# Remodelling an antibody interface against a Lar family protein

The target was a restriction alleviation protein of the Lar family, from Enterobacteriaceae; the sequence used may be just one domain. The site lay across its β-strands and a neighbouring helix.

Target sequence: MKQSELPKCPTCGQTVEYFAKEGRWSGVAEIRCFGHHRIGSHFAAGDKHGVRERLIREWHEMTENVNREKNS

Starting antibody Fv: VH: EVQLVESGGGLMRPGGSLKLSCAASGFTLRIYEMSWVRQTPEKRLEWVAYINRGGTDAYYADTEKGRFTISRDNAKNTLYLQLSSLKIEDTAMYYCVRDGSFFGEGWYWGQGTSVTVSS VL: DIKMTQSPSSMYASLGERVTFTCKASQDVYGYLSWFQQRPGKSPKTLIYRANELADGVPSRFSGSGSGQDYSLTISSLEYEDMGVYFCLQDFFLPFTFGGGTKLELK

Co-folded model of the target and the binder:
């Protein structure tokens, strides 16, 4: 899935961005809105692509679940 | 209310094994990264292990790498730490910790379970 | 590994005083810095996460600041219940590493 197609934040409705920073041994990746809402994951150095794909999938799943609960 | 309740600690001889459990209630474990952290008798805090939300990735501190295994059963809302080849320096209070969250929450600490390794 | 240095190792303060704890990382931790309070006989409790975010249920007299390698925790007016040990943590890079703690005692 492409980053430009990420669902908006279910709490504040804003677009979200993908962030990742990799150091020598490990890194952090996040999908976040400008507020305080985010989902993050740690990853071993070299797994930057893998963590991105997992985090995008997790964001889709979590936002779908939140929207479903709102509409029930 | 949110609770993390660790169990399975005890007194062991060097070389022994224990499996620690952490029962989560008041929240859905599946949406959180989790860690184990221990506090030595000298009161130093040491991170032990991390596991991602799906349980597909786990990372370990070098001092226990290859001896401990972190796992989770999201259907049972439970985190585990398998301790093997125990050493005297593994003596500590072991805490279950809820790490990063969907809504930007900080770490949440359990009550701890005591592990003592002695000859 | 990132070394987290807390200074001082202990301090004394009177009720109502402003108290500041410091924590220095051996390299930039990008604001992934938490502060915990441990009261005698209790598990640690999160006060501040992400350098300056107040955890739920924590009194507003607690605040965090800092960036890069240098971080601070402030209690604006010390209360009796604030006695205990204060730890910092960086959780940007694996392994996650803690400071050695600062013990706060009533003068």

All structures and binding outcomes here were computed predictions, not laboratory measurements. Residues are numbered sequentially along each chain, not by an antibody scheme. Each round modified the reference, meaning the best design so far.

## Round 1: glutamate in place of heavy-chain Tyr59

Tyr59, in CDR-H2, rested against target Phe43 and Ala44 and hydrogen-bonded to the latter's backbone. Glutamate made predicted binding weaker, and the starting design remained the reference. No reliable pose emerged, but a charged group probably suited this nonpolar patch poorly.

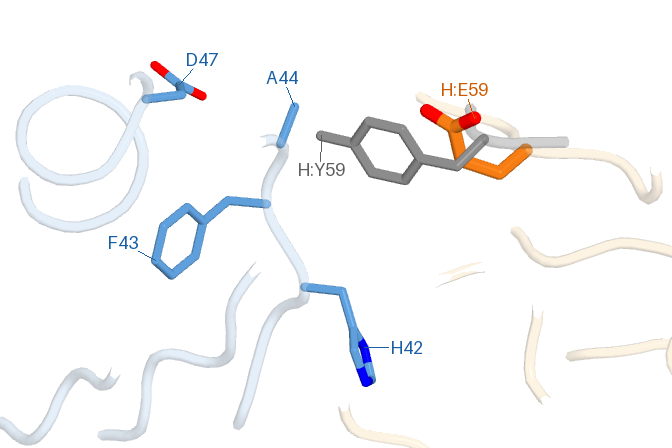
Glutamate (orange) in place of heavy-chain Tyr59 (gray), with target His42, Phe43, Ala44 and Asp47 (blue). Dashes in these pictures mark polar contacts in a single prediction; some don't hold up in repeat predictions, and the text doesn't count them.

## Round 2: phenylalanine in place of heavy-chain Tyr59

This replacement removed only the hydroxyl from the ring beside target Phe43 and Ala44. The variant was a stronger predicted binder and became the reference.

The ring kept both neighbours without the hydrogen bond. Light-chain Phe93 gained contact with target Glu22 and Ser26, and light-chain Tyr30 bonded to target Lys21. Perhaps the hydroxyl's bond had not repaid the cost of shedding water.

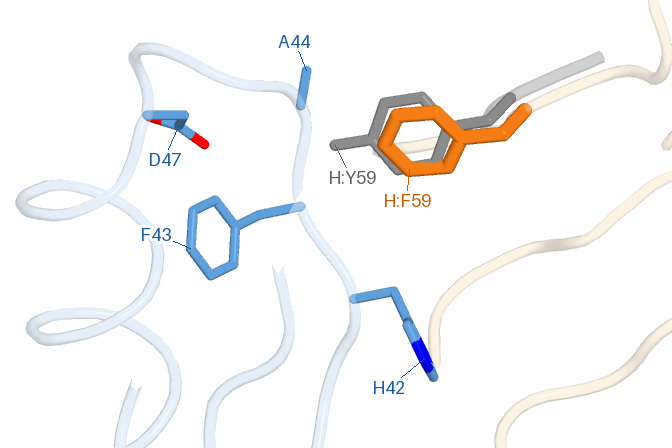
Phenylalanine in place of heavy-chain Tyr59, with target Phe43 and Ala44.

## Round 3: leucine in place of heavy-chain Ser101

Ser101, in CDR-H3, only grazed target Arg38 and Ile39. With leucine, predicted affinity increased, and the replacement was kept. Leucine settled against target Ile39, suggesting that a larger nonpolar side chain covered surface that serine had left open.

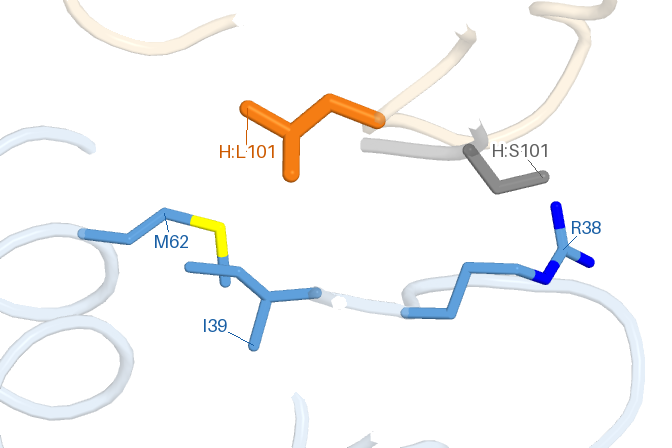
Leucine in place of heavy-chain Ser101, old binder overlaid on the new pose, with target Arg38, Ile39 and Met62.

## Round 4: threonine in place of both heavy-chain Phe59 and light-chain Tyr49

Phe59 lay against target Phe43 and Ala44, while the framework residue Tyr49 brushed target Arg38. Modelled binding deteriorated sharply, and the reference stood. Neither threonine held a steady contact, and the pose shifted. Losing the Phe59 ring plausibly mattered, though the two effects could not be separated.

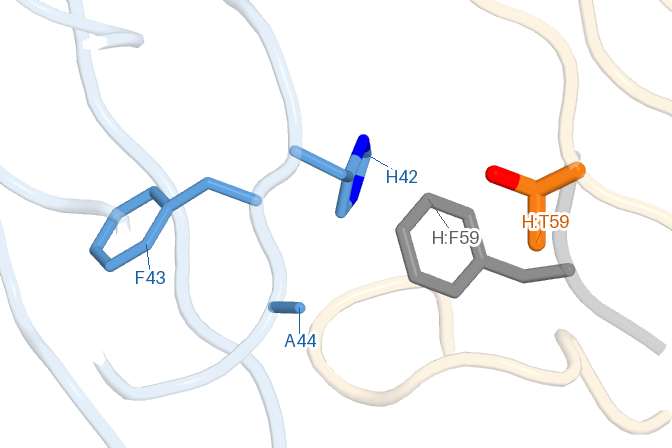
Threonine in place of heavy-chain Phe59, with target His42, Phe43 and Ala44.

## Round 5: histidine in place of light-chain Tyr32

Tyr32, in CDR-L1, touched target Phe19 and Val28 and hydrogen-bonded to target Glu30. Histidine made predicted binding weaker and was dropped. It retained only faint contact with Glu30, probably being too short to serve both the nonpolar patch and the carboxylate.

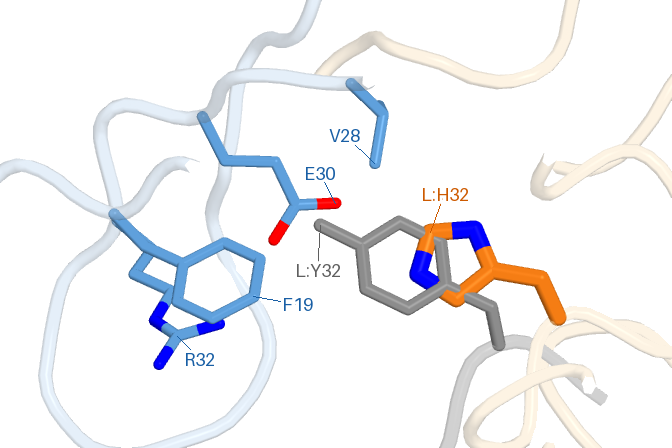
Histidine in place of light-chain Tyr32, with target Phe19, Val28 and Glu30.

## Round 6: leucine in place of heavy-chain Arg53, tyrosine in place of heavy-chain Phe102

Arg53, in CDR-H2, formed a salt bridge with target Glu58, touched target Ile39 and bonded to the target's Gly40 backbone. Phe102, in CDR-H3, contacted target His37 and Met62. The variant was predicted to bind comparably to the reference, which was retained.

In a shifted pose, leucine scarcely reached the target, while tyrosine hydrogen-bonded to Glu58 and, backbone to backbone, to Gly40. It may have compensated by adopting arginine's partners.

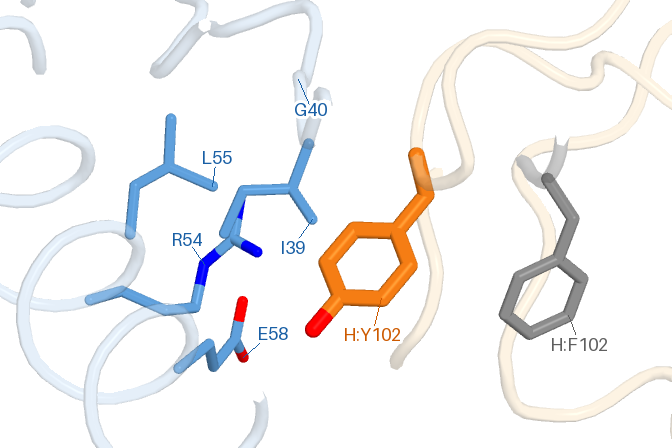
Tyrosine in place of heavy-chain Phe102, old binder overlaid on the new pose, with target Gly40 and Glu58.

## Round 7: methionine in place of heavy-chain Tyr50

Tyr50, in CDR-H2, leaned on target His42 and hydrogen-bonded to its backbone and to target Ser41. Predicted affinity was maintained, and the reference stayed. Methionine preserved the packing but neither bond. New bonds to the target backbone from heavy-chain Glu33 and Leu101 may have offset the loss.

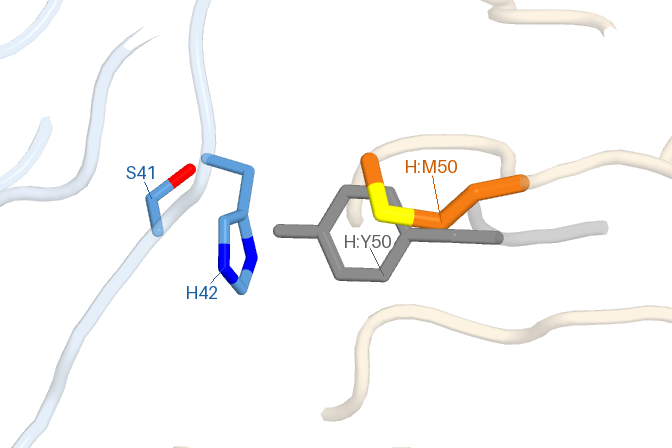
Methionine in place of heavy-chain Tyr50, with target Ser41 and His42.

## Round 8: asparagine in place of both heavy-chain Phe103 and light-chain Tyr32

Phe103, in CDR-H3, met target Gly35 and His36, while Tyr32 engaged target Phe19, Val28 and Glu30. Computed binding deteriorated greatly, and the pair was discarded. Heavy-chain Asn103 hydrogen-bonded to target His37, but light-chain Asn32 found no stable partner. Lost aromatic packing at either or both positions was the likely cause.

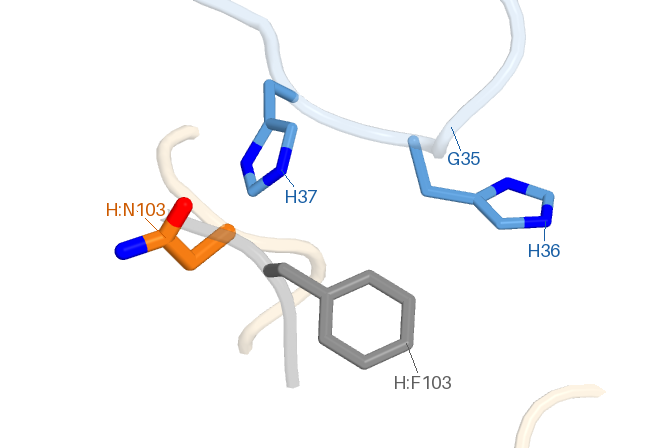
Asparagine in place of heavy-chain Phe103, with target Gly35, His36 and His37.

## Round 9: valine in place of heavy-chain Leu101

Leu101 sat against target Ile39. Valine made predicted binding much weaker, so leucine stayed. Valine merely skimmed target Arg38, suggesting that nonpolar character was insufficient without leucine's reach.

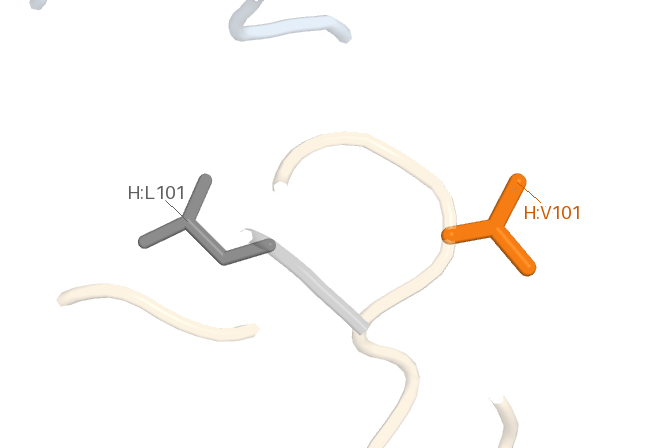
Valine in place of heavy-chain Leu101, old binder overlaid on the new pose, with no target residue close enough to draw.

## Round 10: histidine in place of light-chain Phe92

Phe92, in CDR-L3, contacted target Lys21 and Val28, and its backbone bonded to target His42. The variant was a far weaker predicted binder and was set aside. Histidine kept Lys21 and His42 but lost Val28, whose hydrocarbon side chain probably favored the larger, less polar ring.

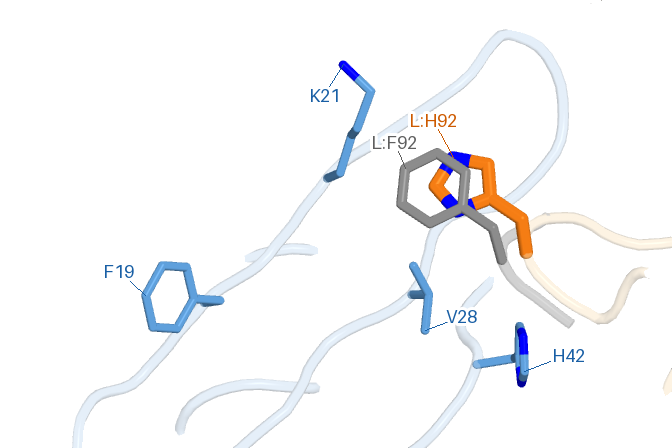
Histidine in place of light-chain Phe92, with target Lys21, Val28 and His42.

## Round 11: tyrosine in place of heavy-chain Phe102, asparagine in place of light-chain Arg50

Phe102 touched target His37 and Met62. Arg50, in CDR-L2, formed a salt bridge with target Glu30 but also pressed against the positively charged target Arg38. Predicted affinity increased, and both replacements entered the reference.

Tyrosine lay against target Ile39 and Met62. Arg38 now hydrogen-bonded to the asparagine and the backbone of heavy-chain Gly100, while heavy-chain Leu101 traded Ile39 for target Gly40. Relief of charge repulsion may have helped, but neither replacement was tested alone.

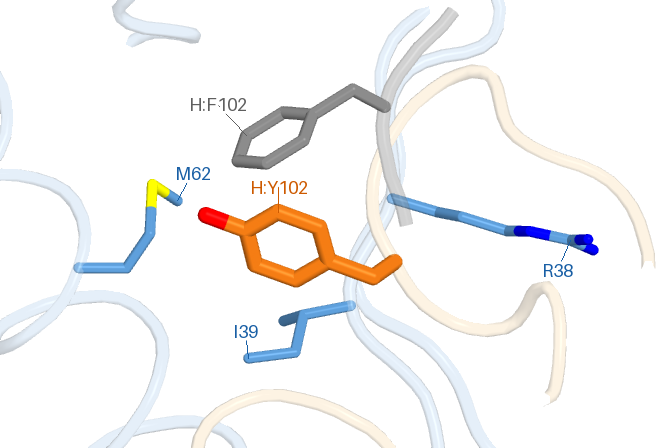
Tyrosine in place of heavy-chain Phe102, old binder overlaid on the new pose, with target Arg38, Ile39 and Met62.

## Round 12: tyrosine in place of heavy-chain Arg53

Arg53 still engaged target Ile39, Gly40 and Glu58. Modelled binding deteriorated severely, and arginine stayed. The pose was too uncertain to interpret, although a rigid, neutral ring could not have reproduced the salt bridge to Glu58.

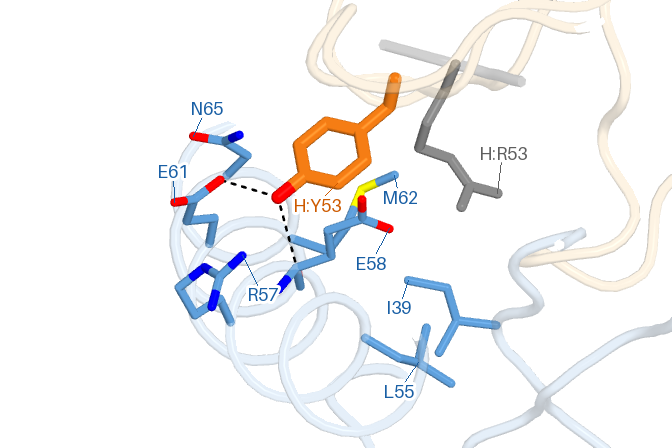
Tyrosine in place of heavy-chain Arg53, with target Ile39, Leu55, Glu58 and Met62.

## Round 13: asparagine in place of heavy-chain Leu101

Leu101 now lay along target Gly40 and Ser41, sharing a backbone hydrogen bond with Gly40. Asparagine made predicted binding weaker and was not kept. It only brushed target Arg38, which lost its bonds to heavy-chain Gly100 and light-chain Asn50. Leucine's nonpolar packing had probably helped seat the loop.

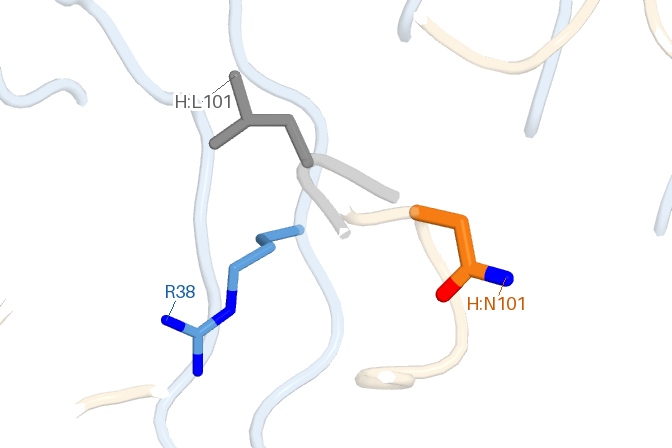
Asparagine in place of heavy-chain Leu101, old binder overlaid on the new pose, with target Arg38.

## Round 14: tyrosine in place of heavy-chain Phe59

This replacement returned the hydroxyl to the ring touching target Phe43 and Ala44. The variant was a much weaker predicted binder, so phenylalanine remained. The hydrogen bond to Ala44 reappeared, while light-chain contacts with target Phe19 and His36 vanished. The direction agreed with round 2, but the local contacts did not explain so large a drop.

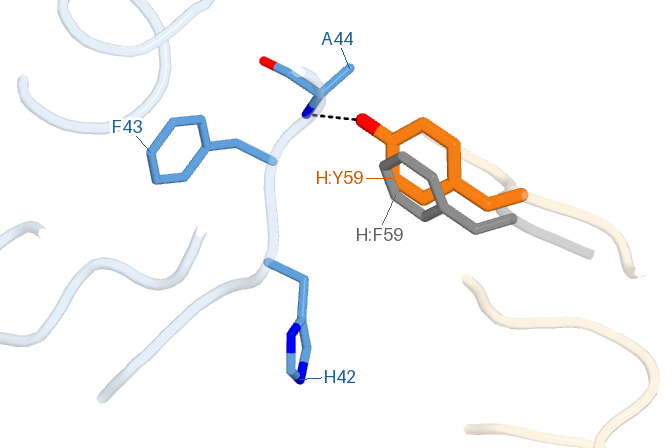
Tyrosine in place of heavy-chain Phe59, with target His42, Phe43 and Ala44.

## Round 15: isoleucine in place of heavy-chain Phe59, glycine in place of heavy-chain Phe103

Phe59 covered target Phe43 and Ala44, and Phe103 now nestled among target Pro10, Thr11, His37 and Met62. Predicted affinity decreased, and neither replacement was kept. Isoleucine hardly reached its neighbours, and glycine preserved only a backbone bond to target Arg38. Either loss of packing could have contributed.

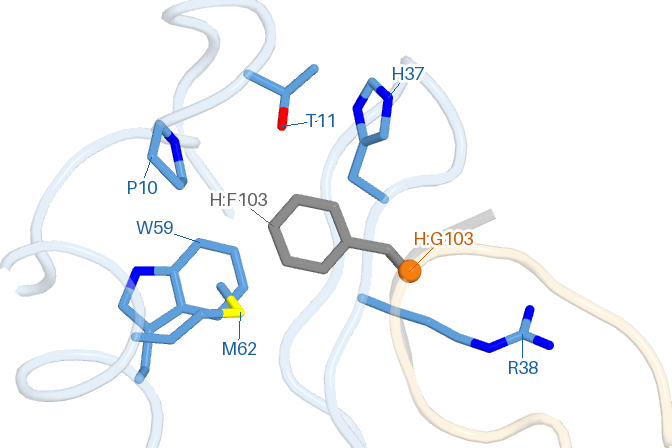
Glycine in place of heavy-chain Phe103, with target Pro10, Thr11, His37, Arg38 and Met62.

## Round 16: lysine in place of heavy-chain Arg30

Arg30, in CDR-H1, made glancing contact with target Asn65. Computed binding persisted about unchanged, and the reference stood. Lysine made no lasting contact, suggesting that this peripheral position contributed little.

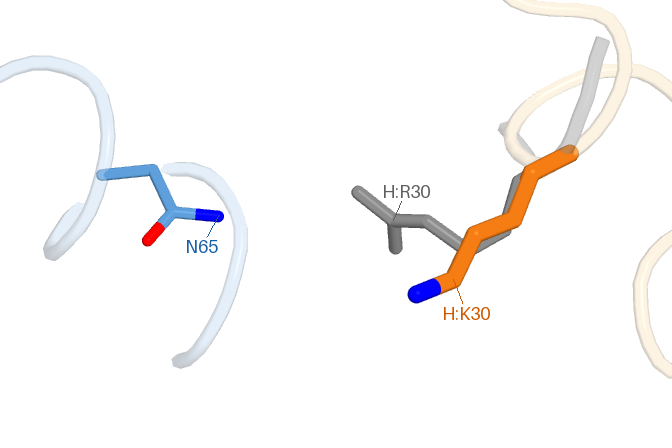
Lysine in place of heavy-chain Arg30, with target Asn65.

## The resulting design

The best design came from round 11 and was predicted to bind far better than the start, with a confidently modelled interface. It carried phenylalanine in place of heavy-chain Tyr59, leucine in place of heavy-chain Ser101, tyrosine in place of heavy-chain Phe102 and asparagine in place of light-chain Arg50.

Final sequence: VH: EVQLVESGGGLMRPGGSLKLSCAASGFTLRIYEMSWVRQTPEKRLEWVAYINRGGTDAFYADTEKGRFTISRDNAKNTLYLQLSSLKIEDTAMYYCVRDGLYFGEGWYWGQGTSVTVSS VL: DIKMTQSPSSMYASLGERVTFTCKASQDVYGYLSWFQQRPGKSPKTLIYNANELADGVPSRFSGSGSGQDYSLTISSLEYEDMGVYFCLQDFFLPFTFGGGTKLELK

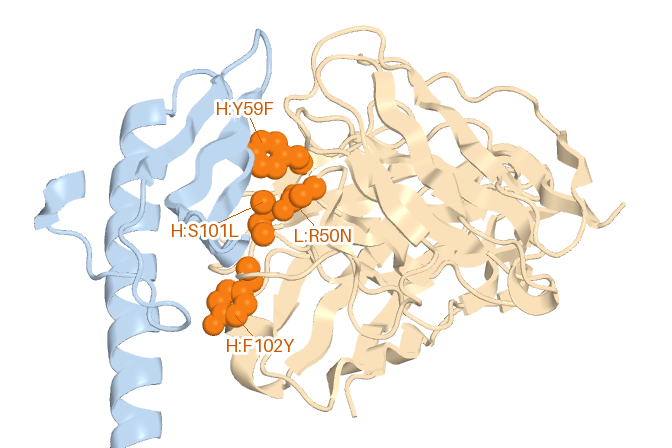
The final complex, with the target pale blue, the binder pale orange and the replaced side chains as orange spheres.

## What this target wanted from a binder

On the heavy chain, the predictions favored phenylalanine at 59 against target Phe43 and Ala44, leucine at 101 along target Gly40 and Ser41, and arginine at 53 opposite target Glu58. Aromatic rings at heavy-chain 102 and 103 covered the surface around target Met62, although neither position was varied alone. Heavy-chain 50 tolerated methionine, and heavy-chain 30 lysine.

On the light chain, they favored tyrosine at 32 and phenylalanine at 92 around target Val28. Neutral asparagine at 50, beside target Arg38, was favored in combination with heavy-chain Tyr102.

The predictions argued against a hydroxyl or negative charge at heavy-chain 59, shorter or polar side chains at heavy-chain 101, tyrosine at heavy-chain 53, and histidine at light-chain 32 or 92.